# Tuning a minibinder against RaiA

The binder covers a surface of RaiA, the ribosome-associated translation inhibitor from Lentisphaerota, that combines the edge of a β-sheet, a neighboring helix with basic and aromatic side chains, and a loop leading into a short helix. The binder itself has 87 residues and four helices.

Target sequence: MEMLLSAKHFEIDAELREVADAAAAKLAEKHNKLNSLRLVLSKERNWHIADAVLNGKNISLIAKARSTDMRVSVSNVAEKLDKQLMRYFQRIKSLATKPDPKTKDKIWTSAELREEADDDDLRDETGA

Starting binder: SEDYFYDLVEQLIRYLRRRYPDNQEKLQRLLQLLRRLVDYYDEDDFDENIFEIYDEILDITEDDEDIEFYFSLLYSFIRRSRRRRSQ

Predicted complex (target, then binder):
Amino acid sequence: MEMLLSAKHFEIDAELREVADAAAAKLAEKHNKLNSLRLVLSKERNWHIADAVLNGKNISLIAKARSTDMRVSVSNVAEKLDKQLMRYFQRIKSLATKPDPKTKDKIWTSAELREEADDDDLRDETGA
Amino acid sequence: SEDYFYDLVEQLIRYLRRRYPDNQEKLQRLLQLLRRLVDYYDEDDFDENIFEIYDEILDITEDDEDIEFYFSLLYSFIRRSRRRRSQ
């Protein structure tokens, strides 16, 4: 997996680069179809912001983390991506079992009509 | 082989309605942003505005991780759709 690390208006020191490289290595160790991780680091007032785009063969995920410490933000955004990767595969399996994919025209009308019916779906997951 | 983008959009709409049952202003803004994202998917118009939508959603939802995940899923489908069309 390729690592693309950049920062807006500050220099990335060796410690921060090592944190970013370790985060990328952890993701690549758990997930074998990843192509690249792009991290863009920025600061806004007291916030240290890490923006991430993760690309794989059939997947593109984005995440953002902010904190008062850039090392924490980098670690947090990588953990978000890891959690998203695990959830992504579970979600796609669930979607693939549906017989009738939605069309654009149905999502806004169906959302209004489904609001009454969808209470039953969510209750089935928690109360059935 | 099926494209479940709109199924994900519907699931996110349901989630937003449950998340903000008493805040119609916030809910309507989030739905408006989501409609803009759907328009990018339909019009095959990928640009940097997707990240502006993402940033605004995260601001409104105060970094809600479930909403961020839904957005990532939708983003992945947009990217995949464009790769298929360009081949």
């Amino acid at each position: 997996m390729e690592m693309l690390l950049s920062a807006k208006h500050f220099e990335i020191d060796a410690e921060l680069r090592e944190v970013a490289d370790a985060a990328a290595a952890k993701l690549a160790e758990k997930h074998n179809k990843l192509n690249s991780l792009r991290l863009v680091l920025s600061k806004e007032r007291n916030w240290h912001i890490a923006d991430a785009v993760l690309n794989g063969k059939n997947i593109s995920l984005i995440a953002k983390a902010r904190s008062t410490d850039m090392r924490v933000s980098v670690s947090n955004v990588a953990e978000k991506l890891d959690k998203q990767l695990m959830r992504y595969f579970q979600r796609i399996k669930s979607l693939a079992t549906k017989p009738d994919p939605k069309t654009k025209d149905k999502i806004w009308t169906s959302a209004e009509l489904r609001e009454e019916a969808d209470d039953d779906d969510l209750r089935d997951e928690t109360g059935a | 082989s099926e494209d479940y983008f709109y199924d994900l959009v519907e699931q996110l709409i349901r989630y937003l309605r449950r998340r903000y049952p008493d805040n119609q202003e916030k809910l309507q803004r989030l739905l408006q942003l989501l409609r803009r994202l759907v328009d990018y998917y339909d019009e095959d118009d990928f640009d940097e505005n997707i990240f502006e939508i993402y940033d605004e959603i995260l601001d409104i939802t105060e970094d809600d991780e479930d909403i961020e995940f839904y957005f990532s899923l939708l983003y992945s489908f947009i990217r995949r759709s464009r790769r298929r069309r360009s081949q």

All structures and binding outcomes here come from computation, not measurement. Each mutant is built on the running best, initially the starting binder, and compared with it. Mutations always refer to binder residues.

## 1. D55E+E65D

Applied to the running best, D55E+E65D is predicted to disfavor binding. In helix 3, D55 forms a salt bridge with target K64, which the longer glutamate only grazes. In helix 4, the shortened D65 keeps its bridge to target K83. Binder Y54 and D63 also lose polar contacts, so the cost may be partly indirect. Neither mutation is kept.

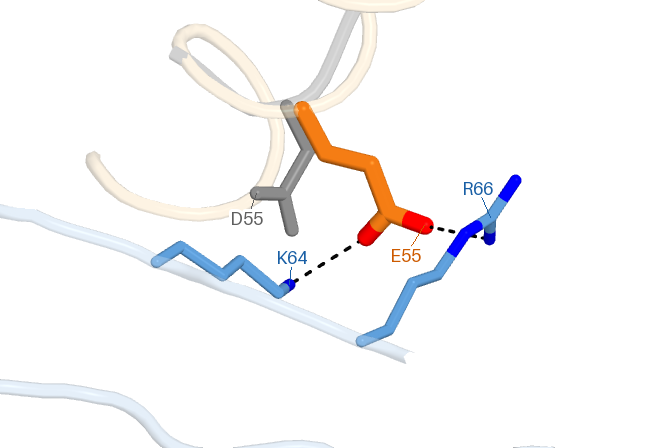
D55E near target K64 and R66, with the old binder overlaid on the new pose, the old side chain gray, the new one orange and target residues blue. Each close-up shows one of several predicted models, with close polar atoms joined by dashes; some don't hold up in repeat predictions, and the text doesn't count them.

## 2. R35D

If R35D is tested, it should come out far behind the running best. R35 in helix 2 lies against target W108, as arginine's long, flat-ended side chain often does with aromatic rings. The short aspartate finds no stable partner, the binder shifts, and its Y6 leaves target K104 and I107. The tryptophan contact probably helps position the binder, and R35 stays.

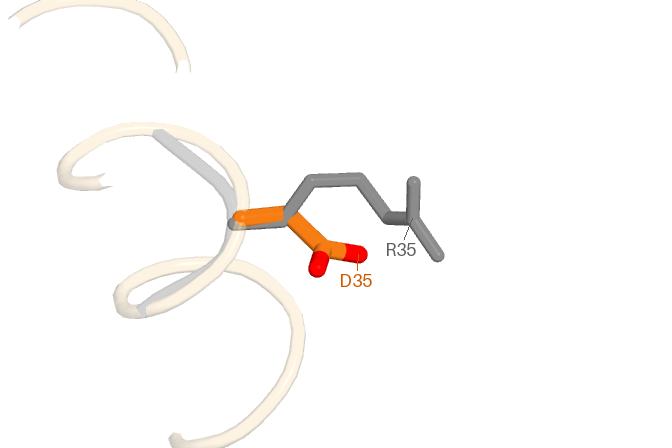
R35D, with the old binder overlaid on the new pose and no target residue near enough to show.

## 3. E68Q

The predicted effect of E68Q is improved target engagement. E68 in helix 4 forms a salt bridge with target K80 and a hydrogen bond to the target's K64 backbone. Glutamine trades these for a hydrogen bond to K80, while binder F51, L58 and D59 gain contacts along the sheet and Y54 loses some. A neutral amide may be cheaper to bury here than a charge. This mutant becomes the running best.

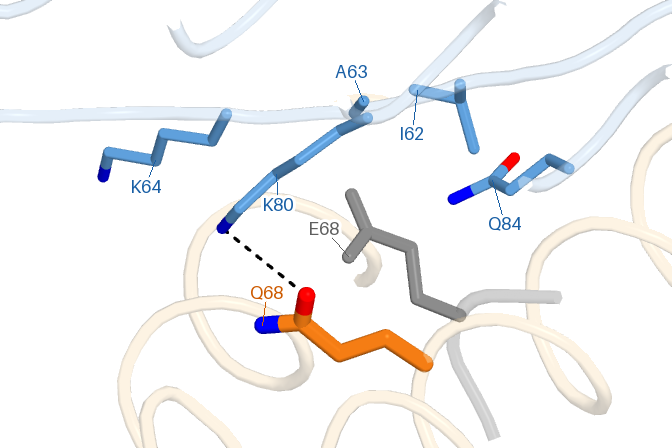
E68Q among target I62, A63, K64, K80 and Q84.

## 4. L58E+F69Y

The L58E+F69Y mutant's predicted affinity sinks far below the running best. L58 in helix 3 rests on target A63 and K64, whereas glutamate makes no lasting contact and the pose moves. In helix 4, Y69 keeps the phenylalanine's packing against target Q84, R87 and Y88 and adds backbone hydrogen bonds. Losing the leucine is the likelier cause, though the pair cannot be separated. Both are dropped.

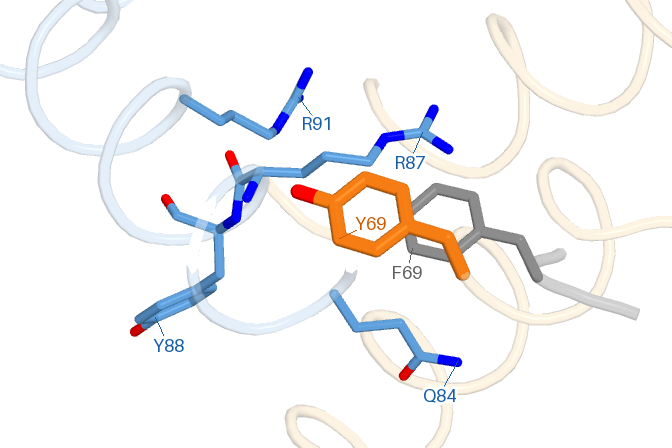
F69Y beside target Q84, R87, Y88 and R91.

## 5. E10K+L58K

With E10K+L58K, the binder is expected to hold the target much less firmly. Position 10 in helix 1 moves from target L113 to T103, and K58 only brushes target K64, a like charge. The binder shifts and loses its salt bridge from D59 to that lysine. Charges of both signs at position 58 now accompany large losses, suggesting a need for hydrophobic packing, although neither is tested alone. The pair is discarded.

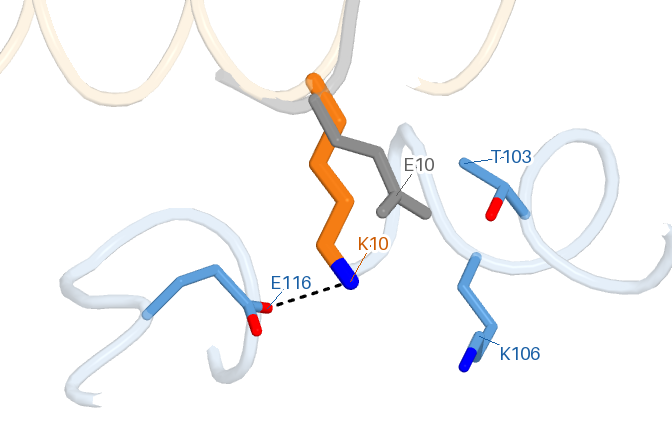
E10K near target T103, K106 and E116, with the old binder overlaid on the new pose.

## 6. E43S+E62I

The E43S+E62I mutant is a keeper, predicted to bind the target better. Loop position 43 has no consistent target contact before or after. In the loop between helices 3 and 4, E62 gives up a salt bridge with target R66, and isoleucine instead nestles against target K64, A65 and R66, with a backbone hydrogen bond to K80. The pose adjusts, and binder Y4 and Y6 gain contacts with the target's loop.

The carbon stems of lysine and arginine can serve as a hydrophobic surface, which may explain the gain, but a contribution from E43S cannot be excluded. Both join E68Q in the running best.

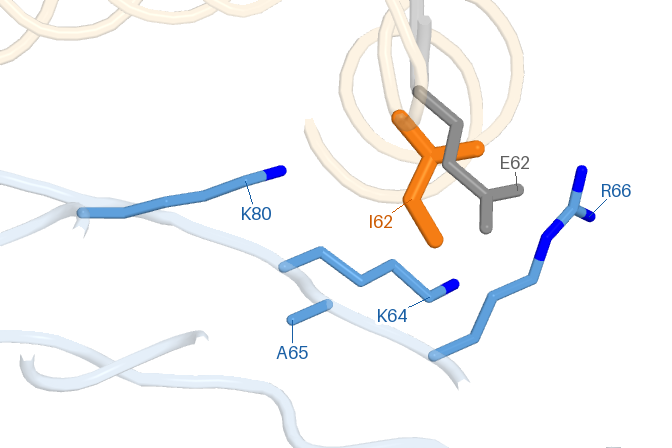
E62I beside target K64, A65, R66 and K80, with the old binder overlaid on the new pose.

## 7. D55R

Applied to the running best, D55R is binding-neutral in the prediction. Arginine loses the salt bridge to target K64 and scarcely reaches that residue, but it also removes a negative charge near target D51. These effects may cancel. Losing this bridge alone therefore seems insufficient to explain the D55E+E65D result. D55 stays.

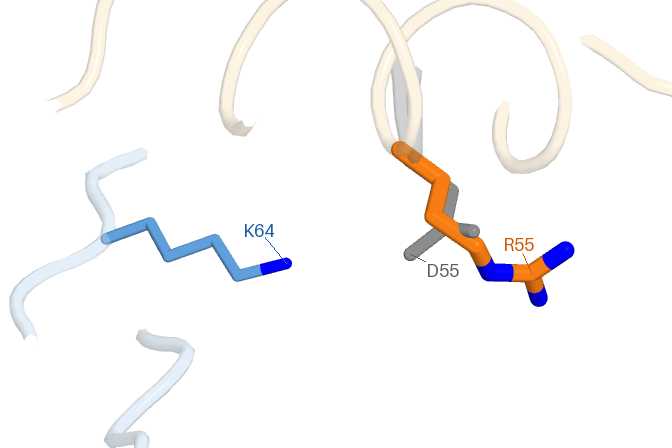
D55R next to target K64.

## 8. L73K+S76M

L73K+S76M should come out far behind the running best. In helix 4, L73 packs against target Y88 and R91, and lysine replaces that fit with a positive charge near R91. S76 hydrogen-bonds to the backbone of target S60, whereas the bulkier methionine contacts target I59 and Y88. The pose changes and binder Y4 loses contacts. Repulsion and lost hydrogen bonds could both contribute, and neither mutation is kept.

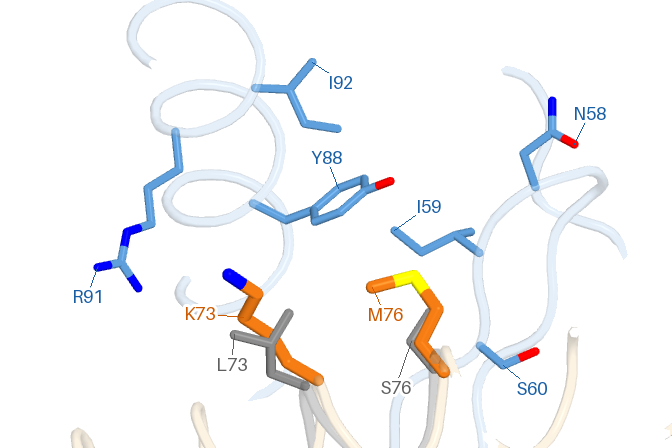
L73K and S76M among target N58, I59, S60, Y88, R91 and I92.

## 9. F71L

With F71L, computed target engagement is reduced. F71 in helix 4 has no persistent target contact in the running best, and leucine only skims target I62. Binder F51 and Q68 lose contacts with the sheet while others appear elsewhere. The direct contacts do not explain the result, though the ring may brace its neighbors. F71 stays.

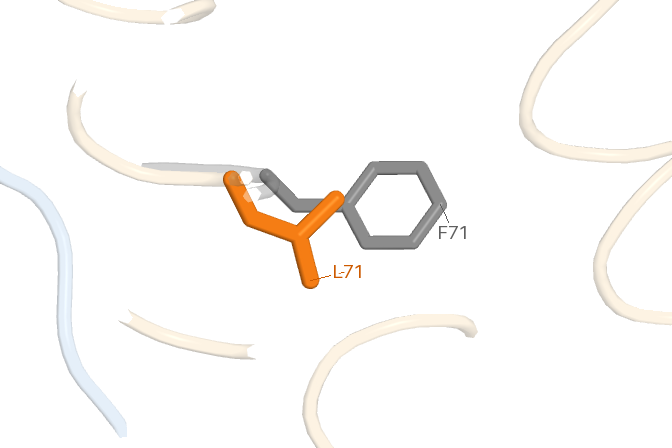
F71L, with no target residue near enough to show.

## 10. Y4L+R35Q

The Y4L+R35Q mutant's predicted affinity falls below the running best. Near the binder's N-terminus, Y4 packs against target L95, A96 and P101 and hydrogen-bonds to the target's L95 and K98 backbone. Leucine, which lacks the hydroxyl, ends up at target E112 as the binder shifts. Q35, like D35 earlier, loses target W108. Either loss could be responsible, and both mutations are dropped.

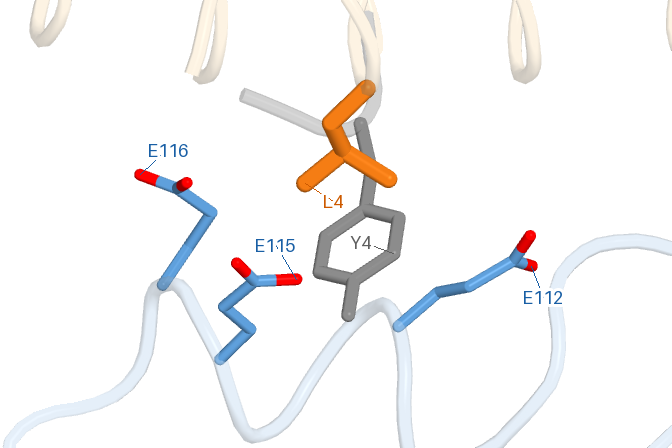
Y4L near target E112, E115 and E116, with the old binder overlaid on the new pose.

## 11. Q11E+I13V

With Q11E+I13V, the binder is modelled to hold the target about as firmly. In helix 1, position 11 turns a hydrogen bond with target R91 into a salt bridge, and V13 settles against target A111, which isoleucine only grazes. Binder Y70 and R80 lose hydrogen bonds to target R91 and Y88, perhaps offsetting these gains. The running best is unchanged.

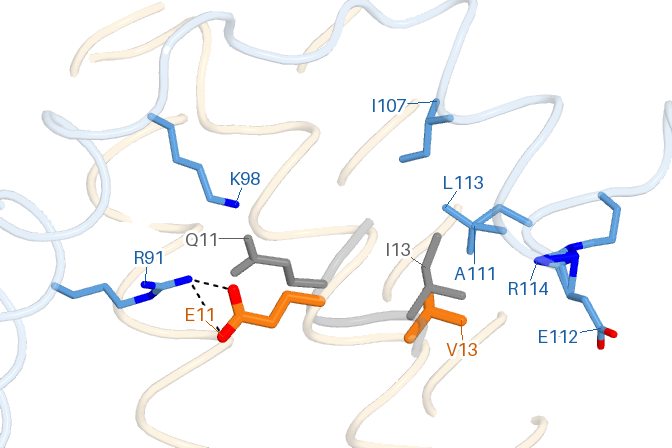
Q11E and I13V with target R91, K98, I107, A111, E112, L113 and R114.

## 12. V9F

V9F is one to drop, predicted to bind the target worse. V9 in helix 1 sits against target I107. Phenylalanine makes no stable contact, the binder moves, and its Y4 comes away from target L95 and K98. The ring is probably too large for the space that valine fills.

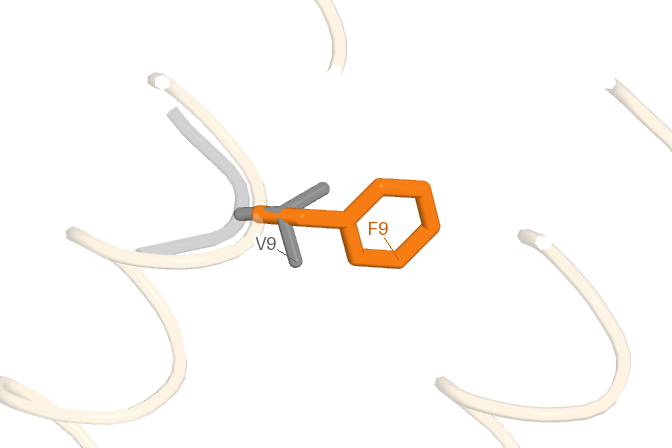
V9F, with the old binder overlaid on the new pose and no target residue near enough to show.

## 13. D7A+R14H

Applied to the running best, D7A+R14H is predicted to leave binding about the same. In helix 1, alanine gives up D7's packing on target P101 and K102 and its hydrogen bond to the K102 backbone. H14 exchanges a salt bridge with target D121 for packing and hydrogen bonding with target R114. The new contacts may compensate, or the old ones may matter little. Neither mutation is carried forward.

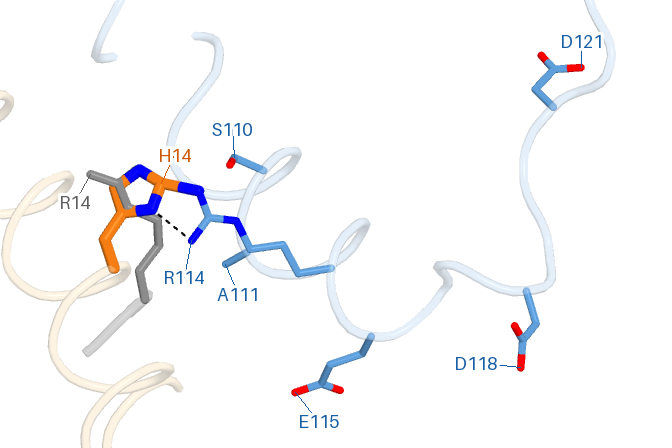
R14H among target S110, A111, R114, E115, D118 and D121.

## 14. Y15T

Y15T should come out level with the running best. Y15 in helix 1 lies against L122 and D124 in the target's tail, and the smaller threonine loses both contacts. This acidic tail may be too mobile for such packing to contribute much. Y15 stays.

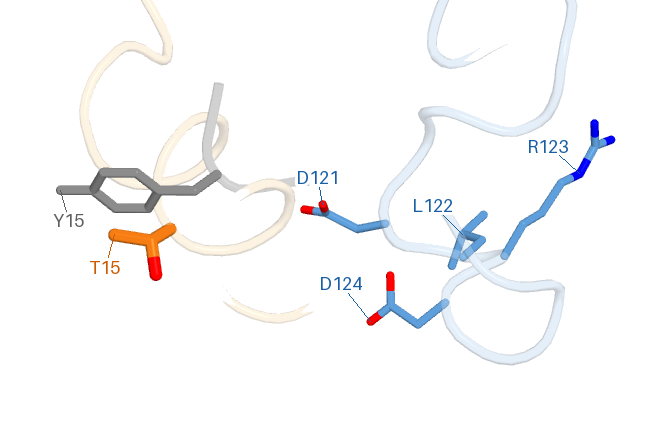
Y15T near target D121, L122, R123 and D124.

## 15. D63Y

Under D63Y, predicted target engagement is comparable to the running best. In the loop before helix 4, D63 forms a salt bridge with target R66. Tyrosine packs against and hydrogen-bonds to the same arginine, apparently an even trade. D63 is retained.

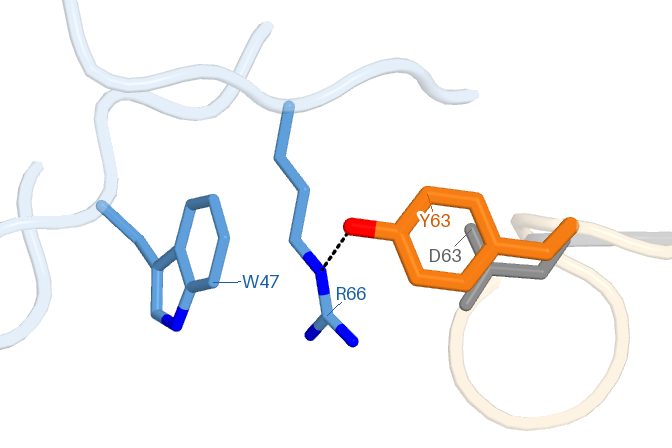
D63Y beside target W47 and R66.

## 16. R83A

The R83A mutant's predicted affinity stays level with the running best. Near the end of helix 4, neither arginine nor alanine keeps a regular target contact, so removing the long side chain probably costs little. The mutation is not adopted.

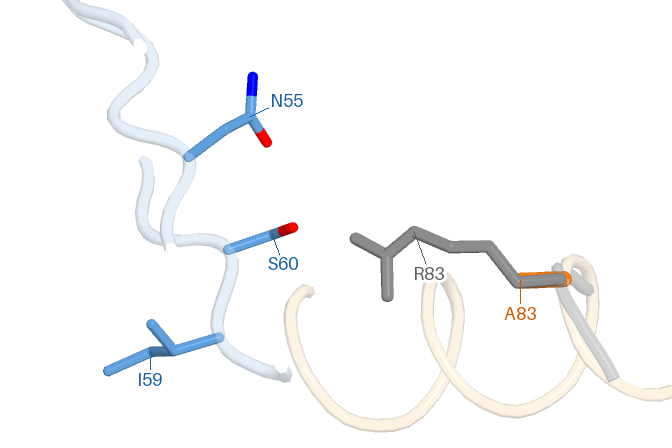
R83A near target N55, I59 and S60.

## What this target wants from a binder

The best design overall carries E43S+E62I+E68Q. It is predicted to bind far better than the starting binder, with a confidently modelled interface.

Final binder: SEDYFYDLVEQLIRYLRRRYPDNQEKLQRLLQLLRRLVDYYDSDDFDENIFEIYDEILDITIDDEDIQFYFSLLYSFIRRSRRRRSQ

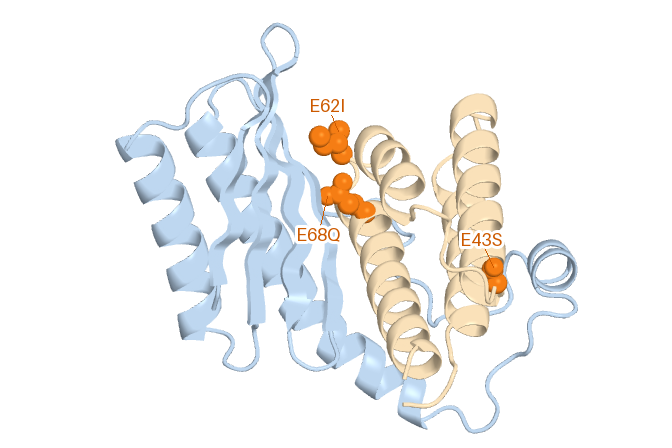
The whole final complex, with the target pale blue, the binder pale orange and side chains that differ from the start as orange spheres.

Along the target's sheet, the predictions favor uncharged side chains at several binder positions despite the basic residues nearby: glutamine at 68 facing target K80, isoleucine at 62 against target K64 to R66, and leucine at 58. Helix 4 appears to need hydrophobic L73 against target Y88 and R91, small polar S76 at the target's S60 backbone, and aromatic F71 as indirect support. The evidence for positions 58, 62, 73 and 76 comes only from paired mutations.

At the other end of the interface, the predictions favor compact V9 against target I107, long R35 against target W108 and, less certainly, Y4 by target L95 and P101. Binder positions 15, 55, 63 and 83 each tolerate a very different side chain.

The predictions argue against charge at binder positions 58 and 73, extra bulk at 9 and shorter side chains at 35. They also caution against treating every salt bridge as essential, since both improvements give one up.